Reshaping a Nanobody Interface with the Phosphocarrier Protein HPr

A phenylalanine on a helix, with tyrosines and a methionine nearby, marked the hydrophobic middle of the site where a nanobody was modelled against its target, the phosphocarrier protein HPr from Bacillota. All structures and outcomes here came from computation, with nothing measured at the bench.

Target sequence: MQKLTYKVKKMVGIHARPASALAQFARMYQSDIKLYCQNRCANAKRMVEIMELSIHKDEEILFEICGEDECRVVKALQQYCHSYL

Starting nanobody: QVQLVESGGGLVQAGGSLRLSCAASGRIESKFLMGWFRQAPGKEREFVAVVFSSPGGTDYAHSVKGRFTISRDNAKNTVYLQMNSLKPEDTAVYYCAVMDISYSLTLSWYWGQGTQVTVSS

A model of the two together, with the target as the first chain:
């Protein structure tokens, strides 16, 4: 299991469009990816679940990654967050 | 809304090199995730490489790491794939793929038409 925390910098938070993009990116990978905000959890490969977290700018999110490619995925998610979130 | 034009495919002997290019045009916002996928005959399309907007941000499929290099020119919205030490198993149609992170009218990647790469032994 790998973990990644990130403080969201995107002004509008993670609404429908960023949630869709994140879910599509996460589906590139084999690992299970869970996304937490304020002790609520979403499957990071499912846009609707991410939207239901109602993540805003400056909130801290946590990814939990578990699978054969988890080490690669944590690095890829770090880059994704830094570039787009 | 986004058009992708790939070039640079062809026939090459094993051990050789090719450079693929893909230009993205149309209504384009400032942030893209850009990459390459490939599909060999009888197989599913597989991830090859992706480049993030931030400097140095790349990821590669295990089978190509160390041999392929993805890069982008943000001014031209163009992504490149330098393929070195090519093997017959790299033979496939290579697809440019783009996801517009800033504004997406689709819930999926935009795809190019593909360019054939054939590596002879």
């Amino acid at each position: 299991m790998q973990k990644l925390t990130y403080k969201v910098k995107k002004m509008v938070g993670i609404h429908a469009r960023p949630a869709s993009a994140l879910a599509q990116f996460a589906r590139m990978y084999q690992s299970d990816i869970k996304l937490y905000c304020q002790n609520r959890c979403a499957n990071a490969k499912r846009m609707v679940e991410i939207m239901e977290l109602s993540i805003h700018k400056d909130e801290e999110i946590l990814f939990e990654i578990c699978g054969e490619d988890e080490c690669r995925v944590v690095k890829a998610l770090q880059q994704y967050c830094h570039s787009y979130l | 809304q986004v058009q992708l034009v790939e070039s640079g495919g062809g026939l090459v002997q094993a051990g050789g090199s090719l450079r693929l290019s893909c230009a993205a045009s149309g209504r384009i916002e400032s942030k893209f995730l850009m990459g390459w996928f490939r599909q060999a005959p009888g197989k599913e399309r597989e991830f090859v490489a992706v480049v993030f907007s931030s400097p140095g941000g790349t990821d590669y499929a295990h089978s190509v790491k160390g041999r392929f290099t993805i890069s982008r020119d943000n001014a031209k919205n163009t992504v490149y794939l330098q393929m070195n030490s090519l093997k017959p198993e790299d033979t496939a149609v290579y697809y440019c793929a783009v996801m517009d992170i800033s504004y997406s009218l689709t819930l999926s990647w935009y795809w190019g038409q593909g360019t054939q790469v054939t590596v002879s032994s």

Residues are numbered sequentially along each chain, without an antibody scheme. At the outset, the binder's Leu33, Phe52 and Met99, one from each CDR loop, gathered around target Phe25. Each round made several swaps in the current lead, the best binder so far, so its outcome belonged to the whole set.

Round 1. The swaps were L33Y, D59L, M99I and S108A. Binder Leu33 had rested on target Phe25 and Tyr84, and Met99 on target Ala21, Gln24 and Phe25. Binder Asp59 had formed a salt bridge with target Arg72 and a hydrogen bond with target Tyr29, while the Ser108 backbone bonded to target Gln24. The swaps were predicted to leave a weaker binder, and the starting design stayed. No reliable pose emerged, but leucine could not have kept aspartate's polar contacts, one plausible cost.

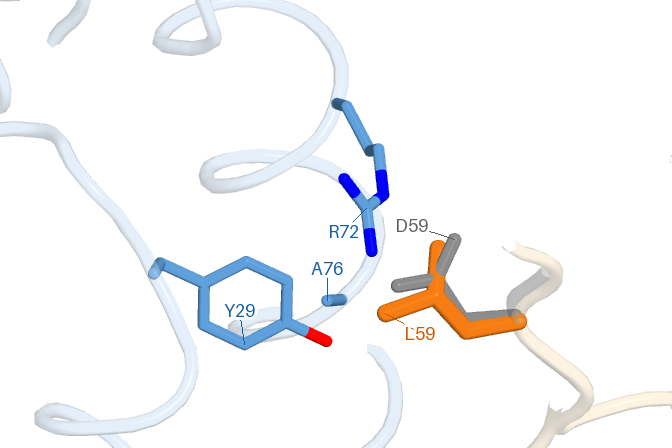
D59L on the earlier pose near target Tyr29 and Arg72, with the old side chain gray, the new one orange and target residues blue. Here and below, any dashes link polar atoms that lie close in one sampled model; the text counts only contacts that most of the models share.

Round 2. D59Q in CDR2 joined M99F, S104R and L107G in CDR3. Binder Asp59 and Met99 had the contacts just described, Ser104 grazed target Arg17, and Leu107 lay against target Met47 while its backbone bonded to target Gln24. The variant looked like a better binder in the prediction and became the current lead. The pose shifted. Binder Gln59 hydrogen-bonded to the backbone of target Arg72, Phe99 met target Gln24 and Phe25, and Gly107 kept the backbone bond. In CDR1, Phe32 lost a backbone bond to target Tyr84 but settled against target Phe25 and Gln79. Better aromatic packing may have outweighed the repulsion between binder Arg104 and target Arg17.

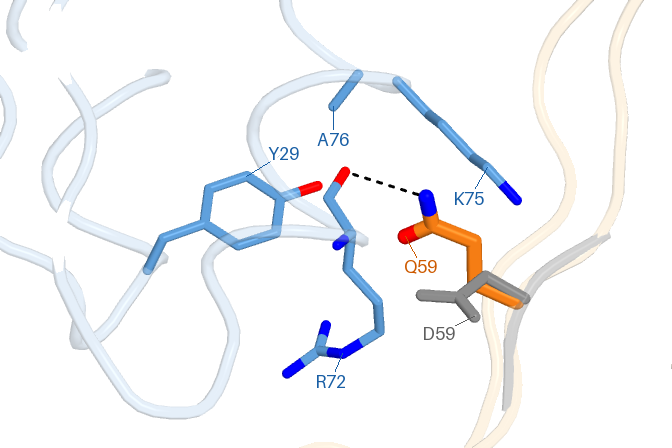
D59Q near target Tyr29 and Arg72, with the old binder laid onto the new pose.

Round 3. Next came S30D, L33H, P55E and L105F. Binder Ser30 had hydrogen-bonded to target Tyr84, Leu33 and Leu105 leaned on target Phe25 and Pro18 respectively, and Pro55 brushed target Gln79. On this prediction, the set would make binding far weaker, and it was dropped. The variant could not be placed with confidence; a polar histidine may have suited target Phe25 poorly.

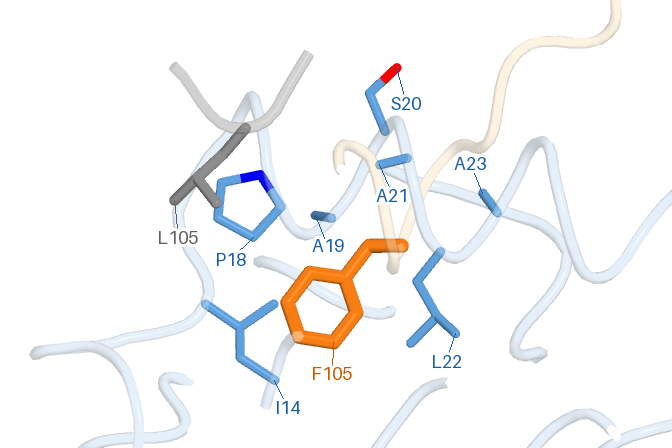
L105F on the earlier pose near target Pro18 and Ala21.

Round 4. S30Y, F32I, S53T and Q59E were combined. Binder Phe32 had nestled among target Phe25, Gln79, Tyr80 and Tyr84. Ser30 bonded to target Tyr84, Ser53 skimmed target Gln79, and Gln59 held target Arg72. The set fell far short of the current lead in predicted binding and was discarded. With no dependable structure, one could only infer that isoleucine covered less of the aromatic patch than a flat ring did.

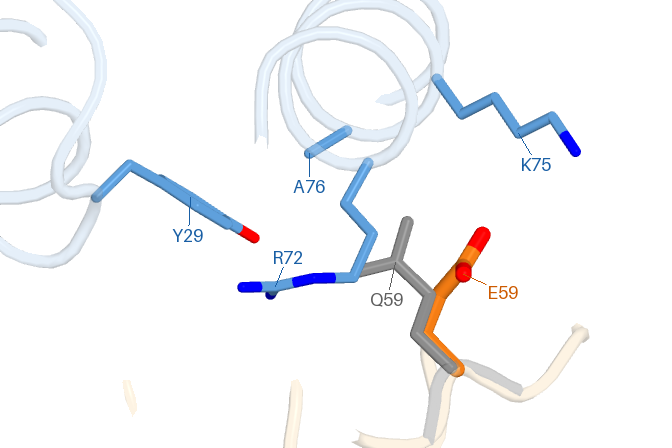
Q59E on the earlier pose near target Tyr29, Arg72 and Lys75.

Round 5. This round tried F32L, P55Y, F99Y and G107S. Both binder phenylalanines had touched target Phe25, Pro55 bordered target Gln79, and the Gly107 backbone bonded to target Gln24. The complex was predicted to be much looser, so the current lead stood. Its geometry was uncertain, but removing one ring and adding a hydroxyl to another could have disturbed the hydrophobic centre.

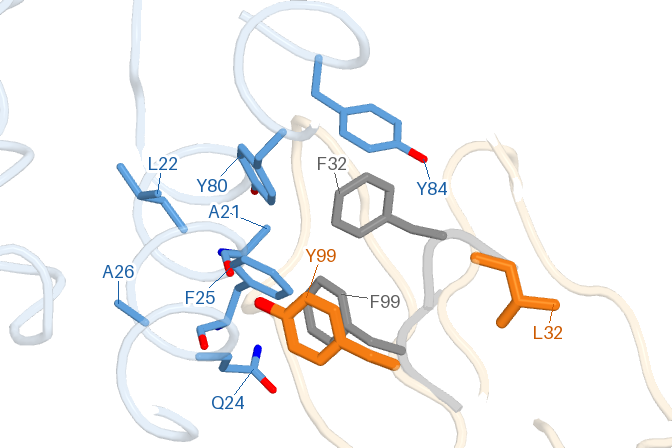
F32L and F99Y on the earlier pose near target Gln24, Phe25, Tyr80 and Tyr84.

Round 6. The binder received P55I, F99L, L105K and S108A. Its Phe99 had covered target Gln24 and Phe25, and Leu105 target Pro18, whereas Pro55 and Ser108 made only glancing contact. These swaps were expected to leave a much weaker binder and were not kept. No clear pose was found. Leucine may have underfilled the ring's space, and lysine added positive charge to a loop already near target Arg17.

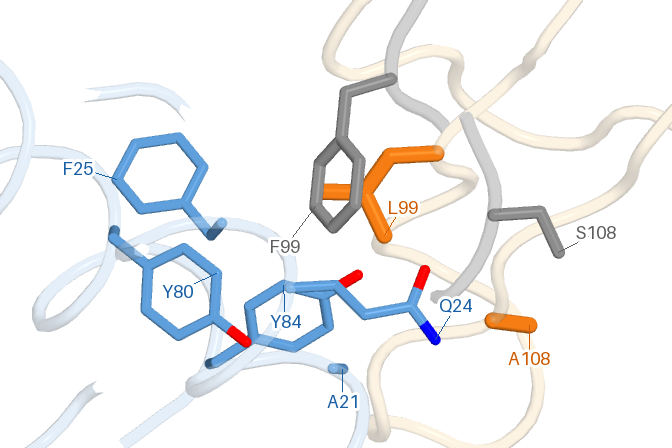
F99L and S108A near target Ala21, Gln24 and Phe25.

Round 7. P55Y, G56N and Q59W in CDR2 accompanied R104V in CDR3. Binder Pro55 and Gly56 had skirted target Gln79, Gln59 bonded to target Arg72, and Arg104 lay near target Arg17. The modelled variant looked like a far worse binder and was set aside. It lacked a trustworthy pose, but bulky rings in CDR2 may have cost more than any relief from charge repulsion.

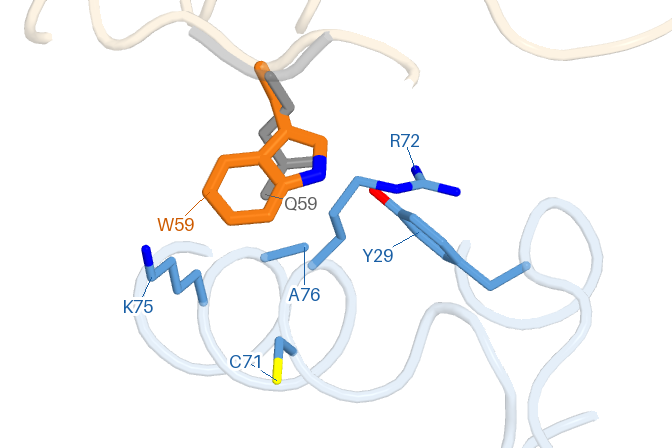
Q59W on the earlier pose near target Tyr29 and Arg72.

Round 8. The swaps were F52V, G57Y, L105M and W109F. Binder Phe52 had pressed on target Phe25 and Ala76, Gly57 grazed target Gln79, and Leu105 met target Pro18. Binder Trp109 lay on target Met28 and hydrogen-bonded to the backbone of target Gln24. By this prediction, binding would be much weaker, leaving the current lead unchanged. The new contacts were unresolved, though the loss of a ring at 52 and of tryptophan's hydrogen-bonding NH were plausible causes.

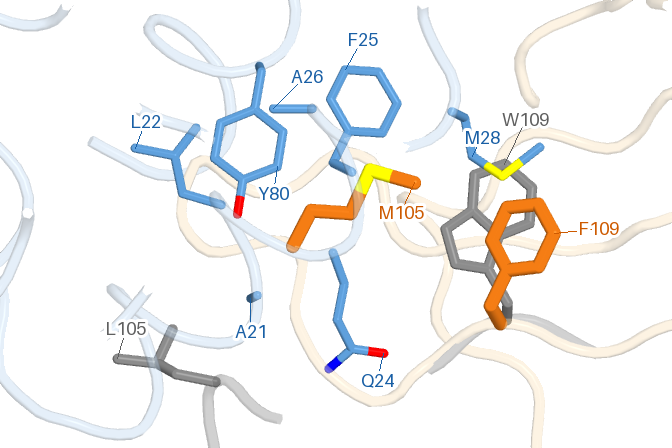
W109F and L105M on the earlier pose, with target Ala21, Gln24, Phe25 and Met28.

Round 9. I28T, P55S, G57S and L105G followed. Binder Ile28 had no lasting target contact, Pro55 and Gly57 only brushed target Gln79, and Leu105 rested on target Pro18. The set far outperformed the current lead in predicted binding and replaced it. Binder Ser55 and Ser57 both hydrogen-bonded to target Gln79, and the backbone of binder Tyr60 gained a bond to target Arg72. Binder Thr28 made no steady contact, and Gly105 only slight ones. Small hydroxyl groups probably suited the glutamine's amide, which can both donate and accept hydrogen bonds, although neither serine was tested alone.

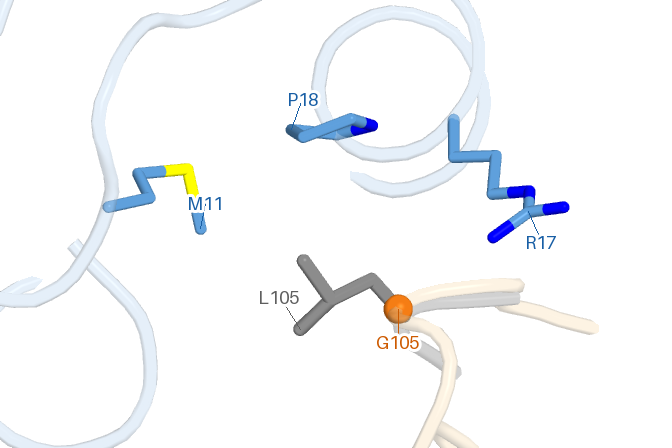
L105G near target Met11, Arg17 and Pro18.

Round 10. S30I, F32M, S55E and I101F were introduced. Binder Phe32 and Ile101 had shared target Tyr80 and Tyr84, Ser30 now just reached the latter, and Ser55 bonded to target Gln79. The computed complex was likely much looser, and the swaps were abandoned. No firm pose showed why, but changing both partners of the tyrosines may have spoiled their fit.

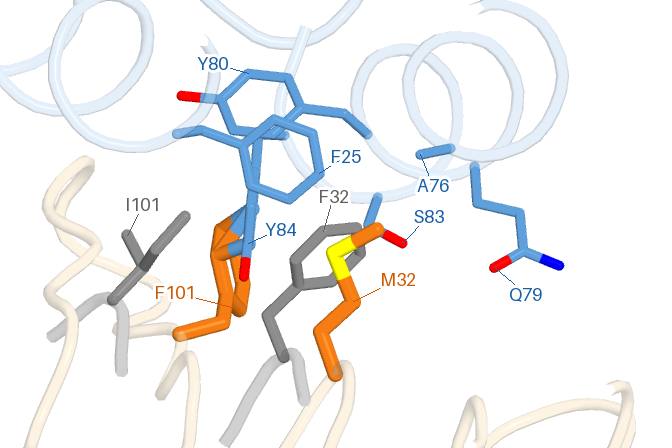
F32M and I101F near target Phe25, Tyr80 and Tyr84.

Round 11. This set comprised K31R, F52Y, Q59E and I101A. Binder Lys31 had grazed target Tyr84, Phe52 now lay on target Ala76 and Gln79, Gln59 bonded to target Tyr29 and the Arg72 backbone, and Ile101 met target Tyr80 and Tyr84. The swaps were predicted to leave a far weaker binder, so the current lead remained. The pose was indeterminate. Charged glutamate cannot donate a hydrogen bond to a backbone carbonyl as glutamine can, and alanine may have left a gap.

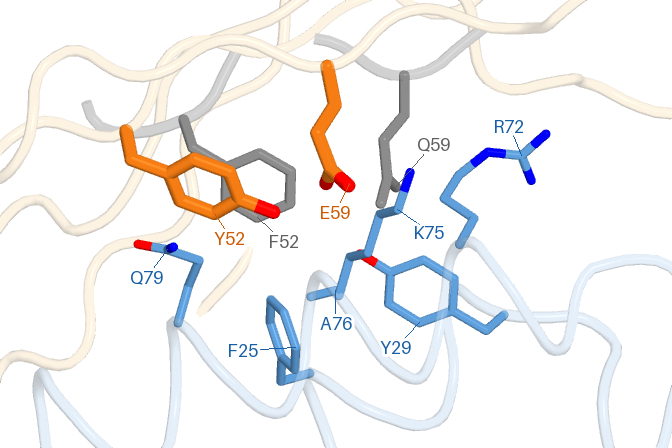
Q59E and F52Y near target Tyr29, Arg72, Ala76 and Gln79.

Round 12. F52G came with G105R, S108M and W109Y. Binder Phe52 had covered target Ala76 and Gln79, Trp109 engaged target Gln24 and Met28, and Gly105 and Ser108 were peripheral. In the prediction this looked like a much worse binder, and it went no further. No convincing pose resulted; removing one aromatic side chain and shrinking another probably sacrificed packing.

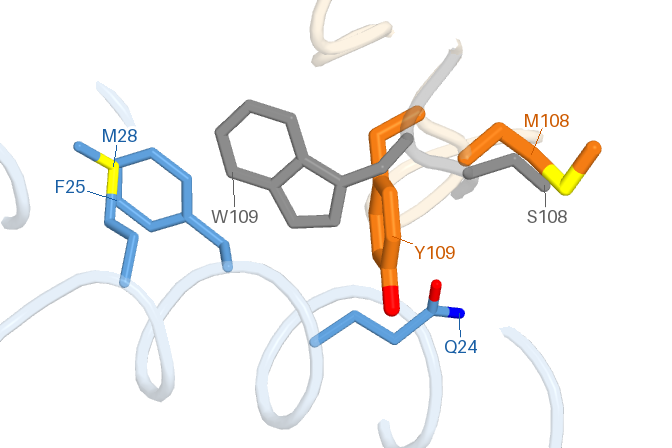
W109Y and S108M on the earlier pose near target Gln24, Phe25 and Met28.

Round 13. F32L, S55Y, R104Y and W109Y spanned all three loops. Binder Phe32 had occupied the target's aromatic patch, Ser55 and Trp109 bonded to target Gln79 and Gln24 respectively, and Arg104 neighboured target Arg17. As computed, the set would make binding far weaker, and it was rejected. Its contacts were unknown, but F32L and W109Y had each appeared in an earlier losing set, hinting that these conservative swaps did not preserve the fit.

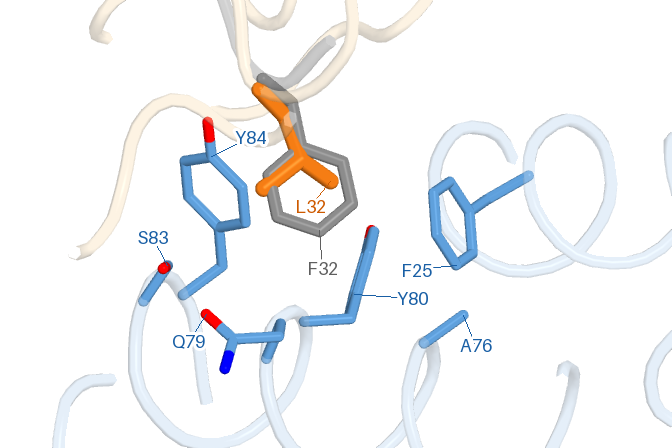
F32L near target Phe25, Gln79, Tyr80 and Tyr84.

Round 14. The swaps were F52R, S57W, I101A and G105S. Binder Phe52 and Ser57 had both engaged target Gln79, Ile101 lay against target Tyr80 and Tyr84, and Gly105 skimmed target Arg17, Pro18 and Ala21. The set greatly underperformed the current lead in predicted binding and was dropped. No pose was secure. Arginine may have been unwelcome beside the helix bearing target Arg72 and Lys75, and tryptophan too large for serine's place.

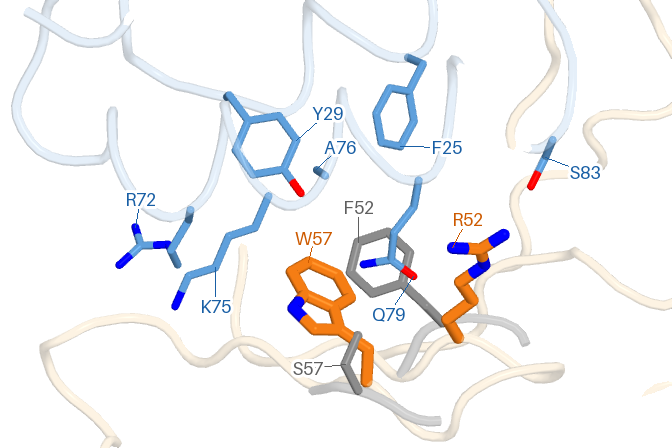
F52R and S57W on the earlier pose near target Arg72, Lys75, Ala76 and Gln79.

Round 15. F32I, L33Q, F52I and G105N were tried together. Binder Phe32 and Leu33 had both contacted target Phe25, Phe52 lay on target Ala76 and Gln79, and Gly105 sat at the rim. The modelled complex was likely far looser, and the current lead held. Without a credible pose, the simplest inference was that too much hydrophobic surface had gone.

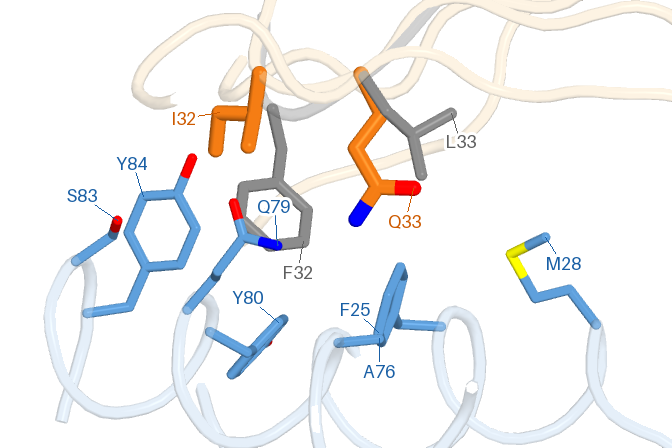
F32I and L33Q on the earlier pose near target Phe25, Met28, Tyr80 and Tyr84.

Round 16. K31A in CDR1 joined D100E, T106D and S108R in CDR3. Binder Lys31, Thr106 and Ser108 had lightly touched target Tyr84, Arg17 and Gln24 respectively, and binder Asp100 had no steady partner on the target. The swaps were predicted to leave a stronger binder, which became the current lead. Its Asp106 lay against target Arg17 in a salt bridge, and its framework Phe47 regained contact with target Arg72. Binder Ala31 and Glu100 made no lasting contact, and Arg108 remained marginal. The new charge pair was the likeliest contributor, though it was not isolated.

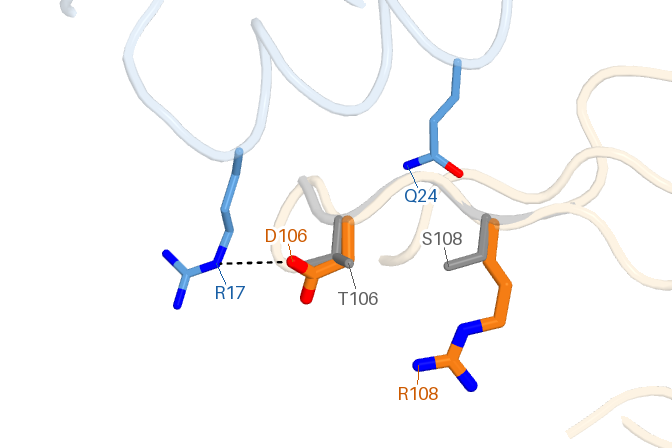
T106D and S108R near target Arg17 and Gln24.

Round 17. F32A, L33M, R104D and G107R were combined. Binder Phe32 and Leu33 had rested on target Phe25, Arg104 sat near target Arg17, and the Gly107 backbone bonded to target Gln24. The variant looked like a far worse binder in the prediction and was not retained. It had no well-defined pose, and any benefit from reversing the charge at 104 may have been overwhelmed by losing the ring at 32.

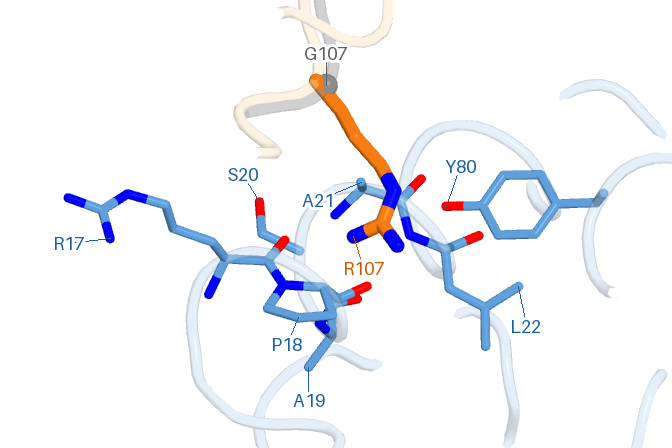
G107R on the earlier pose near target Arg17, Pro18 and Ala21.

The best design was that of round 16, which also carried the swaps of rounds 2 and 9. It had a confidently modelled interface and was predicted to bind far better than the start.

Final nanobody: QVQLVESGGGLVQAGGSLRLSCAASGRTESAFLMGWFRQAPGKEREFVAVVFSSSGSTQYAHSVKGRFTISRDNAKNTVYLQMNSLKPEDTAVYYCAVFEISYRGDGRWYWGQGTQVTVSS

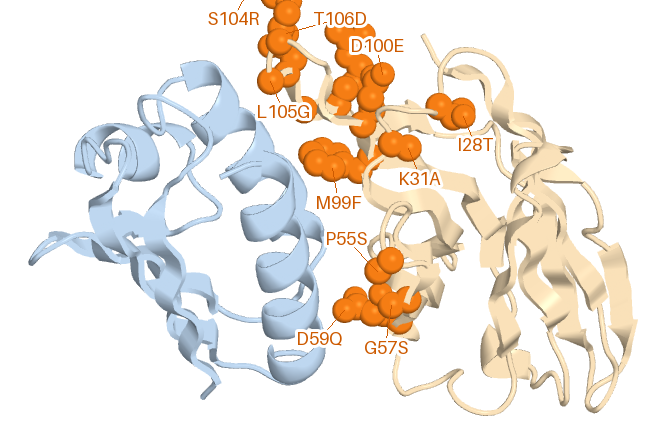
The whole final complex, with the target pale blue, the binder pale orange and side chains differing from the start as orange spheres.

The predictions favored a hydrophobic, largely aromatic centre. Binder Phe32, Leu33 and Phe99 surrounded target Phe25, binder Phe32 and Ile101 met target Tyr80 and Tyr84, and binder Phe52 covered target Ala76 and Gln79. The binder's Trp109 and framework Phe37 and Phe47 gathered on target Met28.

Around that centre they favored matched polar groups on the binder: small hydroxyls at 55 and 57 for target Gln79, an amide at 59 for target Tyr29 and the Arg72 backbone, and a carboxylate at 106 for target Arg17. Glycine sufficed at binder positions 105 and 107, the latter bonding to target Gln24 through its backbone.

They disfavored sets that replaced binder Phe32, Leu33, Phe52, Ile101 or Trp109, even with similar residues, or that put bulky rings at 55, 57 or 59. Because swaps always came in groups, these remained patterns and not single-residue proofs, but together they favored preserving the hydrophobic core and adding polar partners where the binder had only grazed the target.